# Antibody swaps against pyocin activator protein PrtN

Our target was pyocin activator protein PrtN: MKTEFVLLACYEKPLIPLETFCTDIMGIKLQTARNRIAAGTFPVPLTRTGSSPMVHISDAAKYIDQQRESAA

Our starting antibody Fv, numbered sequentially along each chain, was: VH: QVQLQQSGPRLVRPSQTLSLTCAISGDSISSSSSAWSWIRQSPSRGLEWLGRTNIGSSGSNYYAVSVKSRITVNPDTSRNQFTLQLNSVTPEDTALYYCARYTNDDEELDLRFYWGQGTLVTVSS VL: QSALTQPASVSGSPGQSITISCTGTSSDVRNMPDVSWYQQHPDKAPKVLLYWVSQRPSGVSSRFSGSKSGNTASLTISGLQAEDQADYHCSSNDPNNRLVFGGGTKLTVL

A model of the two together, with the target as the first chain:
């Protein structure tokens, strides 16, 4: 089953807030993500169309798939 | 303490390749918590980020749109250094070139940027 | 345009507060949630003052503060001192993790 479909079933929208991506998927605090973004080491692209950054479900799925391959 | 030491030619002819090296002491270039960048500064354009390499990440080179057709940033983990190559230079590439390390501390609020000493490169016949 | 726009110069007297602006002009940097500010003295590399709009790294004076409203971020220096005379730069990342700098602002302390 494609990871993207699993995530769409969980979140029911194509964009999720950065904080949600951090807590639910990366298991890190929002401040850690902010530091990584400032340093240029954050692992996914951000959508910055509003006042808060968002992560597209496709990029979140790609991150999950990359982590599964590294753990193998 | 982390130090970045730059080396390379200070005069390059138009159409040639500008090559600069940044050697790191006091830390390993293989650190997954760091990004390794080239930035240049000129009076007419101010600071310009050129590109970076993130050795701990897959797919890890990022380049500014304005130079992406001409630039390569290469890590050399065996020599603990990274290089800039900028092809087909013109006088508009005359600038002070910096290498820089951007690092995030895990769950700390302390963000550090380390910069090399700068290398003024003149592009002229 | 993907540039960040800053005024070329600002000035102030010791003890005053001054504000330096940074305006995003392209859709990629217009909202600038991760604006950083740098101080650069002559013949020195830049030093980070603020990141993520308003967060100060260890060792940065509380006289430096940051804010954002709409497409414009602001650096405020309160209690202006002679050593604050320097160039100030803003930066932000675009969606593809490319760093963009503003044109820089020269602060003169009179």
């Amino acid at each position: 089953m494609k990871t993207e479909f699993v995530l769409l079933a969980c979140y029911e929208k194509p964009l999720i807030p950065l904080e949600t991506f951090c807590t639910d998927i990366m298991g890190i605090k929002l401040q850690t993500a902010r530091n990584r973004i400032a340093a240029g080491t954050f692992p996914v692209p951000l959508t910055r169309t509003g006042s808060s950054p968002m992560v597209h479900i496709s990029d979140a799925a790609k991150y999950i798939d990359q982590q599964r391959e590294s753990a193998a | 303490q982390v130090q970045l030491q730059q080396s390379g030619p200070r005069l390059v002819r138009p159409s040639q390749t500008l090559s600069l090296t940044c050697a790191i002491s006091g830390d390993s270039i293989s650190s997954s918590s760091s990004a390794w960048s080239w930035i240049r500064q000129s009076p007419s354009r101010g600071l310009e980020w050129l590109g970076r390499t993130n050795i701990g990440s897959s797919g890890s080179n990022y380049y500014a749109v304005s130079v992406k057709s001409r630039i390569t940033v290469n890590p050399d983990t065996s020599r603990n250094q990274f290089t800039l190559q900028l092809n087909s230079v013109t006088p508009e590439d005359t600038a002070l070139y910096y290498c820089a390390r951007y690092t995030n501390d895990d769950e700390e609020l302390d963000l550090r940027f380390y910069w090399g000493q700068g290398t003024l490169v003149t592009v002229s016949s | 345009q993907s540039a960040l726009t800053q005024p070329a110069s600002v000035s102030g007297s010791p003890g005053q507060s001054i504000t330096i602006s940074c305006t995003g002009t392209s859709s990629d940097v217009r909202n600038m949630p991760d604006v950083s500010w740098y101080q650069q003295h002559p013949d020195k590399a830049p030093k980070v003052l603020l990141y993520w709009v308003s967060q100060r790294p260890s060792g940065v004076s509380s006289r430096f503060s940051g804010s954002k409203s709409g497409n414009t971020a602001s650096l405020t220096i309160s209690g202006l001192q002679a050593e604050d005379q320097a160039d100030y730069h803003c930066s932000s990342n675009d969606p593809n993790n490319r760093l963009v700098f503003g044109g820089g602002t020269k602060l003169t302390v009179l």

Every structure and outcome here was predicted by a model, and none was tested in the laboratory.

## Light-chain N31H/N93W/N97L

With light-chain N31H/N93W/N97L, the prediction left the parent sequence, our best design so far, as the better binder. Light-chain N31 had hydrogen-bonded to the backbone of target T49 and rested against G50, while the other two positions only grazed the target. Losing that bond may have mattered, but the mutant had no reliable pose to inspect.

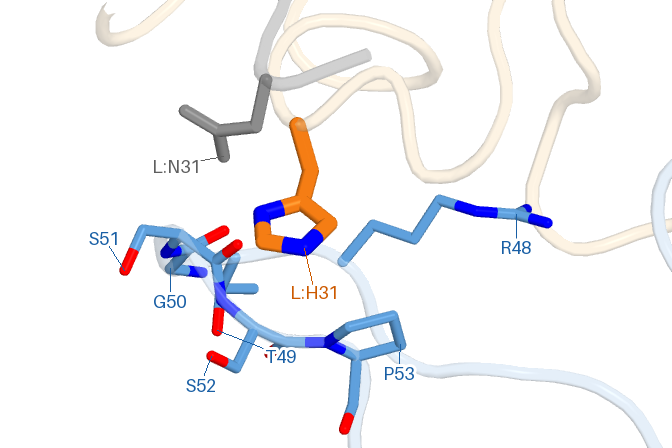
Light-chain N31H is overlaid on the parent pose near target R48, T49 and G50, with the old side chain gray, the new one orange and the target blue. In every panel, a dashed line is a polar contact in that particular model; the discussion ignores those that don't recur across predictions.

## Light-chain D34Y/Q55N

For light-chain D34Y/Q55N, predicted binding went down. Light-chain D34 had formed a salt bridge with target R48, and light-chain Q55 a hydrogen bond with target Q31. The new pose was uncertain, but tyrosine lacks the charge and asparagine has less reach, so either swap could have hurt.

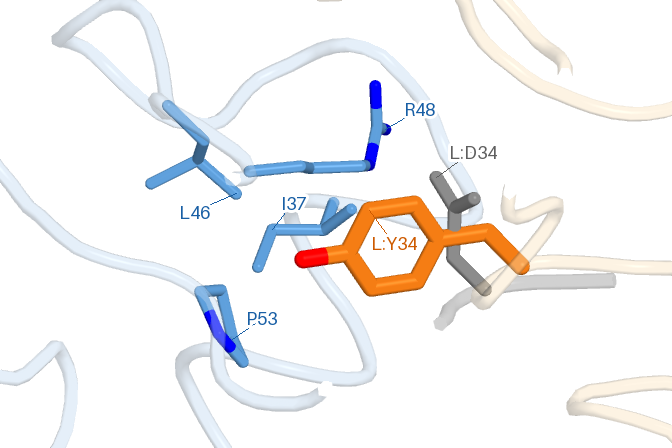
Light-chain D34Y is shown with target I37, L46 and R48.

## Heavy-chain T103I and light-chain W52E

Compared with the parent sequence, heavy-chain T103I with light-chain W52E gave looser modelled binding. Light-chain W52 had lain against target R34, I37 and P53, whereas heavy-chain T103 only brushed target A39. Glutamate was plausibly a poor substitute for that broad ring, though we had no dependable structure to check.

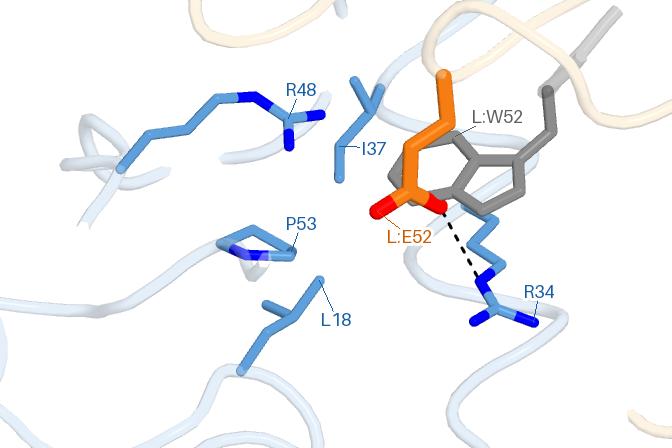
Light-chain W52E is shown with target R34, I37 and P53.

## Heavy-chain T103S/L109D

The computed change in binding for heavy-chain T103S/L109D was an increase. Heavy-chain L109 had simply leaned on target Q31. Aspartate kept that contact, formed a salt bridge with target K29, packed against and hydrogen-bonded to T32, and bonded through its own backbone to N35.

So this polar patch seemed to suit a short acid better than a hydrocarbon. Heavy-chain position 103 still only grazed target A39, although we could not separate the two swaps. Both were carried forward.

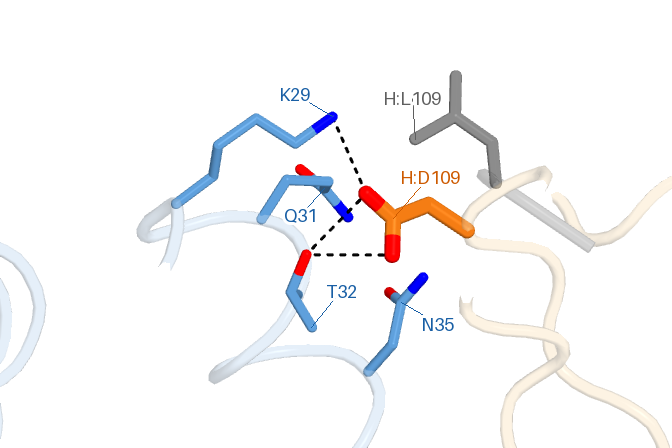
Heavy-chain L109D is shown with target K29, Q31, T32 and N35.

## Heavy-chain N54T and light-chain D34M/W52Q

The expected effect on affinity of heavy-chain N54T with light-chain D34M/W52Q was severely detrimental. Consider what was replaced: the heavy-chain amide bonded to the backbone of target G40, the light-chain acid paired with target R48, and the ring covering target R34, I37 and P53. No trustworthy pose emerged, and any of these could have contributed.

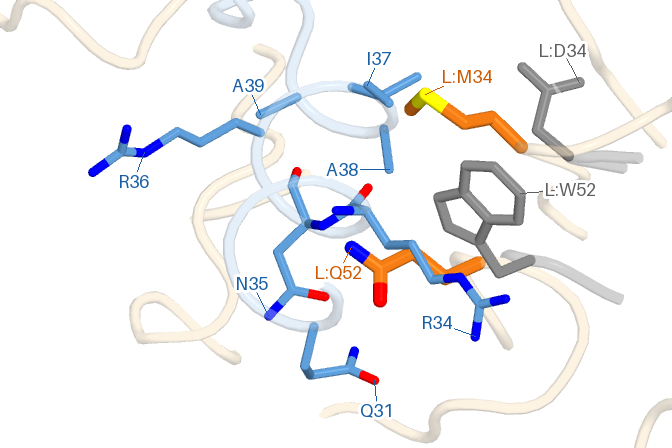
Light-chain D34M/W52Q is overlaid on the parent pose near target R34, I37 and A38.

## Heavy-chain S34R/D109E

Against heavy-chain S34R/D109E, the parent sequence was predicted to be the far better binder. Heavy-chain S34 had scarcely reached target T41, while heavy-chain D109 engaged target K29, Q31, T32 and N35. Glutamate's extra length might have spoiled that fit, or the bulky arginine might have crowded the interface. Without a reliable pose, we could not tell.

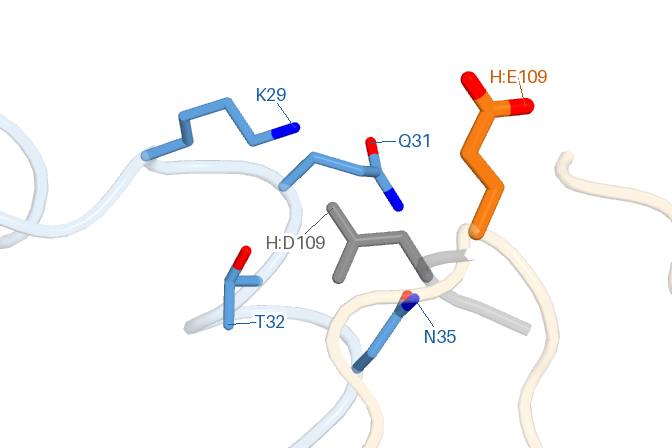
Heavy-chain D109E is overlaid on the parent pose near target K29, T32 and N35.

## Heavy-chain S34N/Y102G/D109S

For heavy-chain S34N/Y102G/D109S, predicted binding went up. Yet serine gave up the salt bridge to target K29, glycine lost the tyrosine's packing against target A39, and asparagine only skimmed target R36.

The whole pose moved. Heavy-chain D106 now made a backbone hydrogen bond to target T32, heavy-chain F113 met target A39, and light-chain D34 met target I37, while several heavy-chain contacts with target G40 disappeared. Perhaps removing the ring let CDR-H3 settle differently, but the contacts did not clearly explain the gain. This mutant became the parent sequence.

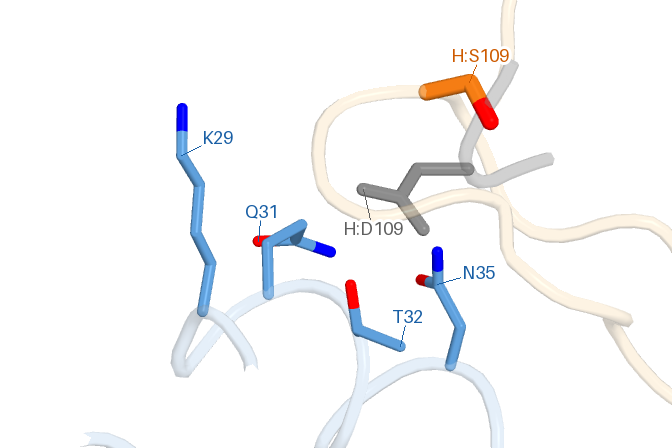
Heavy-chain D109S is shown with target K29, Q31, T32 and N35.

## Heavy-chain S37G/D106R and light-chain R30Y/N31F

Relative to that parent, heavy-chain S37G/D106R with light-chain R30Y/N31F gave much looser modelled binding. Light-chain N31 had been hydrogen-bonding to the backbone of target R48, T49 and G50, which a phenylalanine side chain cannot do. Heavy-chain D106R also reversed a charge beside target T32. Both were reasonable suspects, but the mutant could not be placed with confidence.

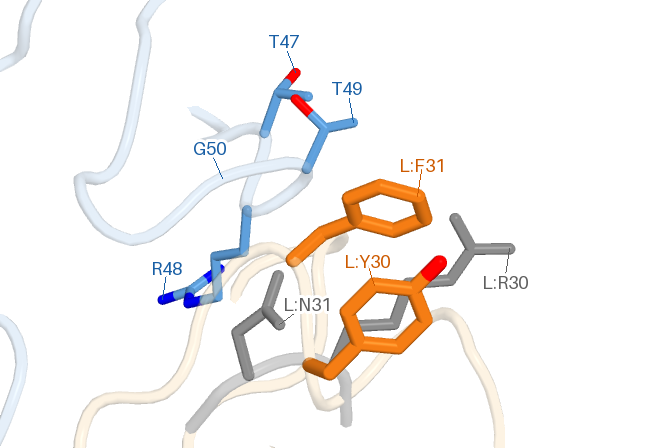
Light-chain R30Y/N31F is overlaid on the parent pose near target R48, T49 and G50.

## Heavy-chain N34S/A35S/S109D

The computed change in binding for heavy-chain N34S/A35S/S109D was a large decrease. The old residues had made only glancing contacts, with target R36, T41, Q31 and N35, and the new pose was unreliable. The contacts left this loss unexplained, and restoring the aspartate was evidently no guarantee of improvement.

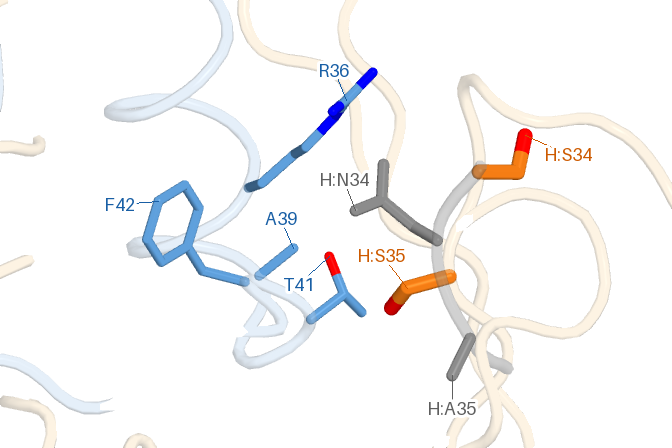
Heavy-chain N34S/A35S is overlaid on the parent pose near target R36, A39 and T41.

## Heavy-chain N34S/S109D and light-chain W52D/P95K

The expected effect on affinity of heavy-chain N34S/S109D with light-chain W52D/P95K was strongly detrimental. Light-chain D52 did form salt bridges with target R34 and R48, but the tryptophan's packing was gone, as was the backbone bond between light-chain position 95 and target L46.

In the shifted pose, light-chain N31 lost its bonds to target T49 and G50, and heavy-chain D109 hardly reached target K29. The new charge pairs apparently could not make up the difference.

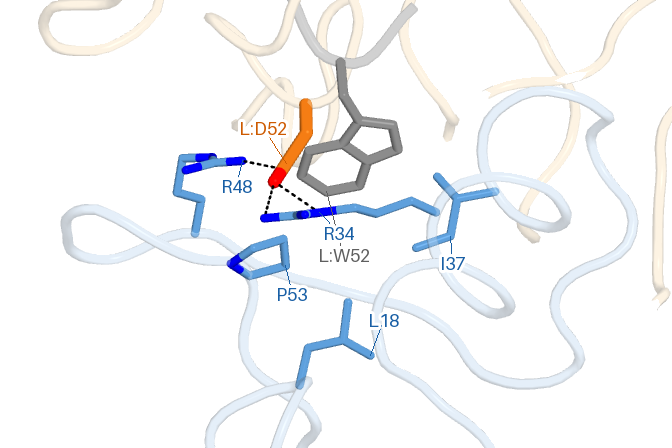
Light-chain W52D is shown with target R34, I37, R48 and P53.

## Heavy-chain A35S and light-chain P95K

With heavy-chain A35S and light-chain P95K, the parent sequence remained the better predicted binder. Where alanine had only brushed target T41, serine hydrogen-bonded to the backbone of target A39 and touched G40. Heavy-chain N54 also regained its bond to target G40.

However, light-chain position 95 lost its backbone bond to target L46, and bonds from heavy-chain D106 to target T32 and light-chain N31 to target R48 went too. Those losses may have outweighed the gains.

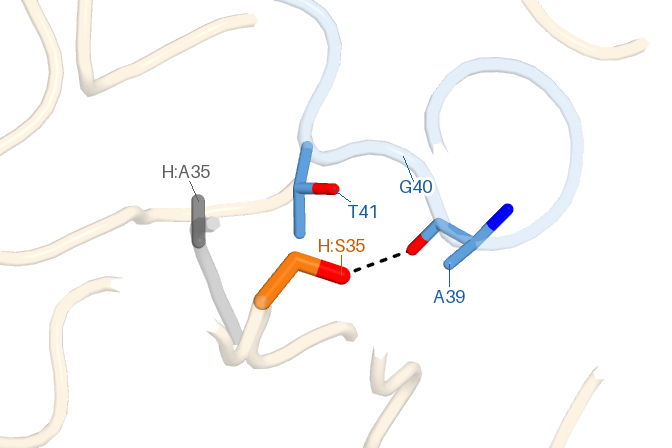
Heavy-chain A35S is shown near target A39, G40 and T41, with the parent overlaid on the new pose.

## Heavy-chain N34S/I55P/S109D and light-chain P95K

For heavy-chain N34S/I55P/S109D with light-chain P95K, predicted binding went up. The pose shifted, and heavy-chain D109 recovered the salt bridge to target K29 and the bonds to T32 and N35 that serine had lacked. Heavy-chain A35, R52 and N54 regained contacts with target G40, although light-chain position 95 lost its bond to target L46.

Notice that the swaps other than I55P had all appeared in losing mutants. Heavy-chain P55 made no steady target contact, so it may have helped by stiffening CDR-H2, but it was never tried alone. All four swaps entered the parent sequence.

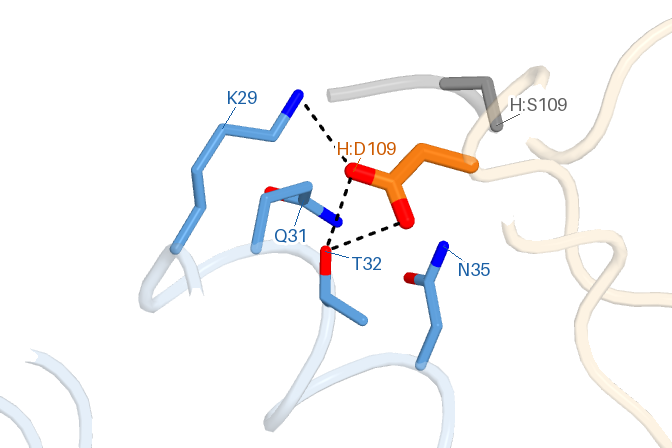
Heavy-chain S109D is shown with target K29, Q31, T32 and N35.

## Heavy-chain G102W/S103T/N104Y and light-chain D34Y

Compared with this parent, heavy-chain G102W/S103T/N104Y with light-chain D34Y produced far looser modelled binding. Heavy-chain N104 had hydrogen-bonded to target N35, and light-chain D34 had paired with target R48. Adding three large rings while removing that charge may have cost both fit and attraction, though the resulting pose was uncertain.

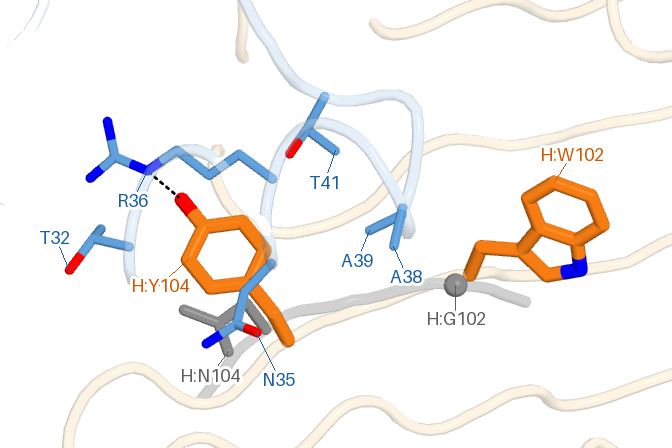
Heavy-chain G102W/N104Y is shown with target N35, R36 and A39.

## Heavy-chain S103Y/D109G and light-chain D34Y

Computed binding for heavy-chain S103Y/D109G with light-chain D34Y showed a steep decrease. This mutant removed the acids facing target K29 and R48 together, and put a ring where serine had just grazed target A39. We had no reliable pose, but the lost salt bridges offered a plausible reason.

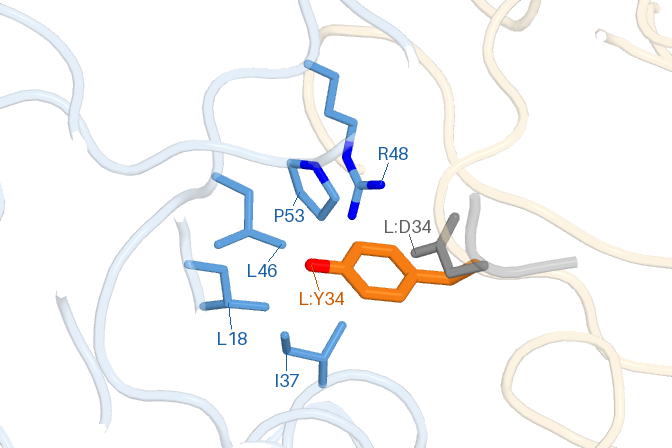
Light-chain D34Y is overlaid on the parent pose near target I37, L46 and R48.

## Heavy-chain N104D and light-chain N31G/D34T

Heavy-chain N104D with light-chain N31G/D34T was expected to be very detrimental to affinity. Heavy-chain D104 no longer bonded to target N35, light-chain G31 let go of target G50 and S51, and light-chain T34 only grazed target I37, with no salt bridge to R48. Even the unchanged heavy-chain D109 lost its bridge to target K29, suggesting that the disruption spread.

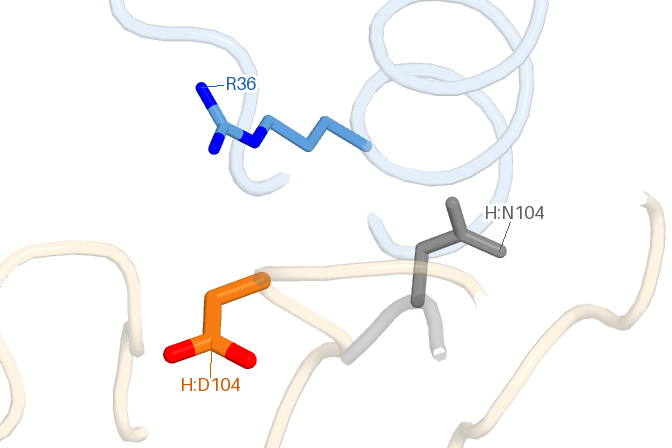
Heavy-chain N104D is shown near target R36, with the parent overlaid on the new pose.

## Heavy-chain S58D/F113N and light-chain Y51F

Against heavy-chain S58D/F113N with light-chain Y51F, the parent sequence was predicted to bind better. Light-chain F51, a framework residue, still rested on target N35 and A38, but without the hydroxyl it lost the hydrogen bonds to target Q31 and N35. Light-chain W52 also lost its bond to the backbone of target R34.

Heavy-chain D58 gained contact with target P43, while heavy-chain N113 made no steady contact. The hydroxyl probably mattered, though this mutant did not isolate it.

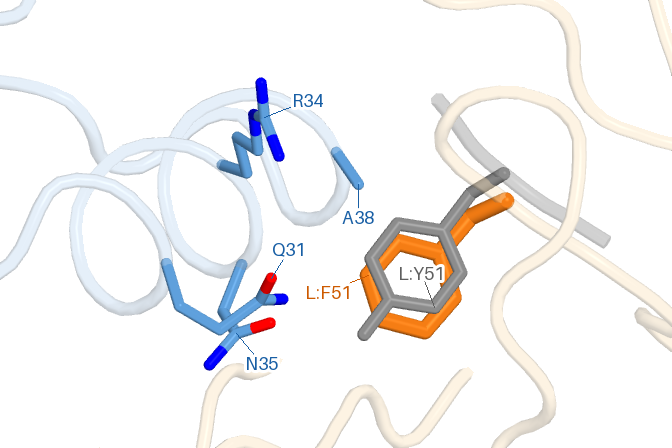
Light-chain Y51F is shown with target Q31, N35 and A38.

## Heavy-chain N104Y and light-chain W52D

For heavy-chain N104Y with light-chain W52D, predicted binding went down. Tyrosine preserved the hydrogen bond to target N35 and added packing against T32. Aspartate formed a salt bridge with target R34 but gave up the tryptophan's contacts with I37 and P53, and heavy-chain D109 lost its bridge to target K29. Again, charge seemed a poor exchange for nonpolar surface, although the tyrosine may have shared the blame.

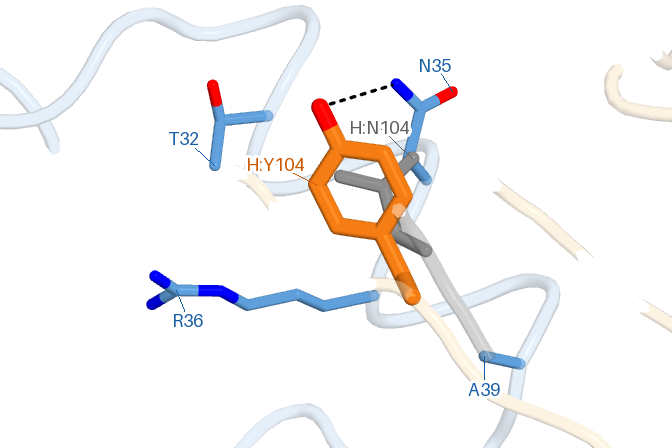
Heavy-chain N104Y is shown with target T32, N35 and R36.

## Heavy-chain S34R/N54D

Beside the parent sequence, heavy-chain S34R/N54D gave much looser modelled binding. Heavy-chain N54 had bonded to the backbone of target G40, and a charged aspartate side chain cannot donate a hydrogen bond. Arginine also added bulk where serine had just reached target T41. With no dependable pose, both explanations stayed tentative.

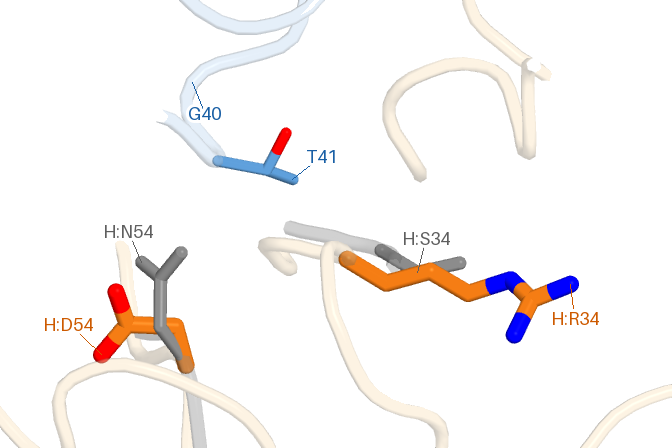
Heavy-chain S34R/N54D is overlaid on the parent pose near target G40 and T41.

## Heavy-chain I55P/Y102G/T103S/L109D and light-chain P95K

The best design overall carried these five net swaps. It had a confidently modelled interface and was predicted to bind far better than the start.

Its sequence was: VH: QVQLQQSGPRLVRPSQTLSLTCAISGDSISSSSSAWSWIRQSPSRGLEWLGRTNPGSSGSNYYAVSVKSRITVNPDTSRNQFTLQLNSVTPEDTALYYCARGSNDDEEDDLRFYWGQGTLVTVSS VL: QSALTQPASVSGSPGQSITISCTGTSSDVRNMPDVSWYQQHPDKAPKVLLYWVSQRPSGVSSRFSGSKSGNTASLTISGLQAEDQADYHCSSNDKNNRLVFGGGTKLTVL

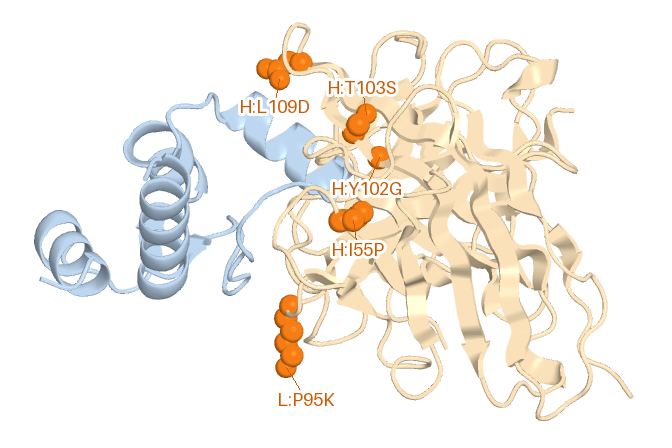
The final complex shows the target in pale blue, the binder in pale orange and the side chains that differ from the start as orange spheres.

So what did the predictions favor? On the light chain, they favored the acid D34 facing target R48, the broad ring of W52 over target R34, I37 and P53, and Y51 with its hydroxyl toward target Q31 and N35. They also favored keeping the amide N31 beside the target's G50 loop.

On the heavy chain, they favored the amides N54 and N104 for bonding to target G40 and N35. The best design also held R52 against target G40, nonpolar L111 on target A38 and A39, and acidic D106 beside target R36. A short acid at heavy-chain 109 suited target K29 and T32, although this depended on context, and serine served in another pose.

Mutants that replaced light-chain D34 or W52, or put arginine at heavy-chain 34, always fared worse, though always alongside other swaps. The predictions favored avoiding those changes, and keeping the aromatic packing even when a new salt bridge was on offer.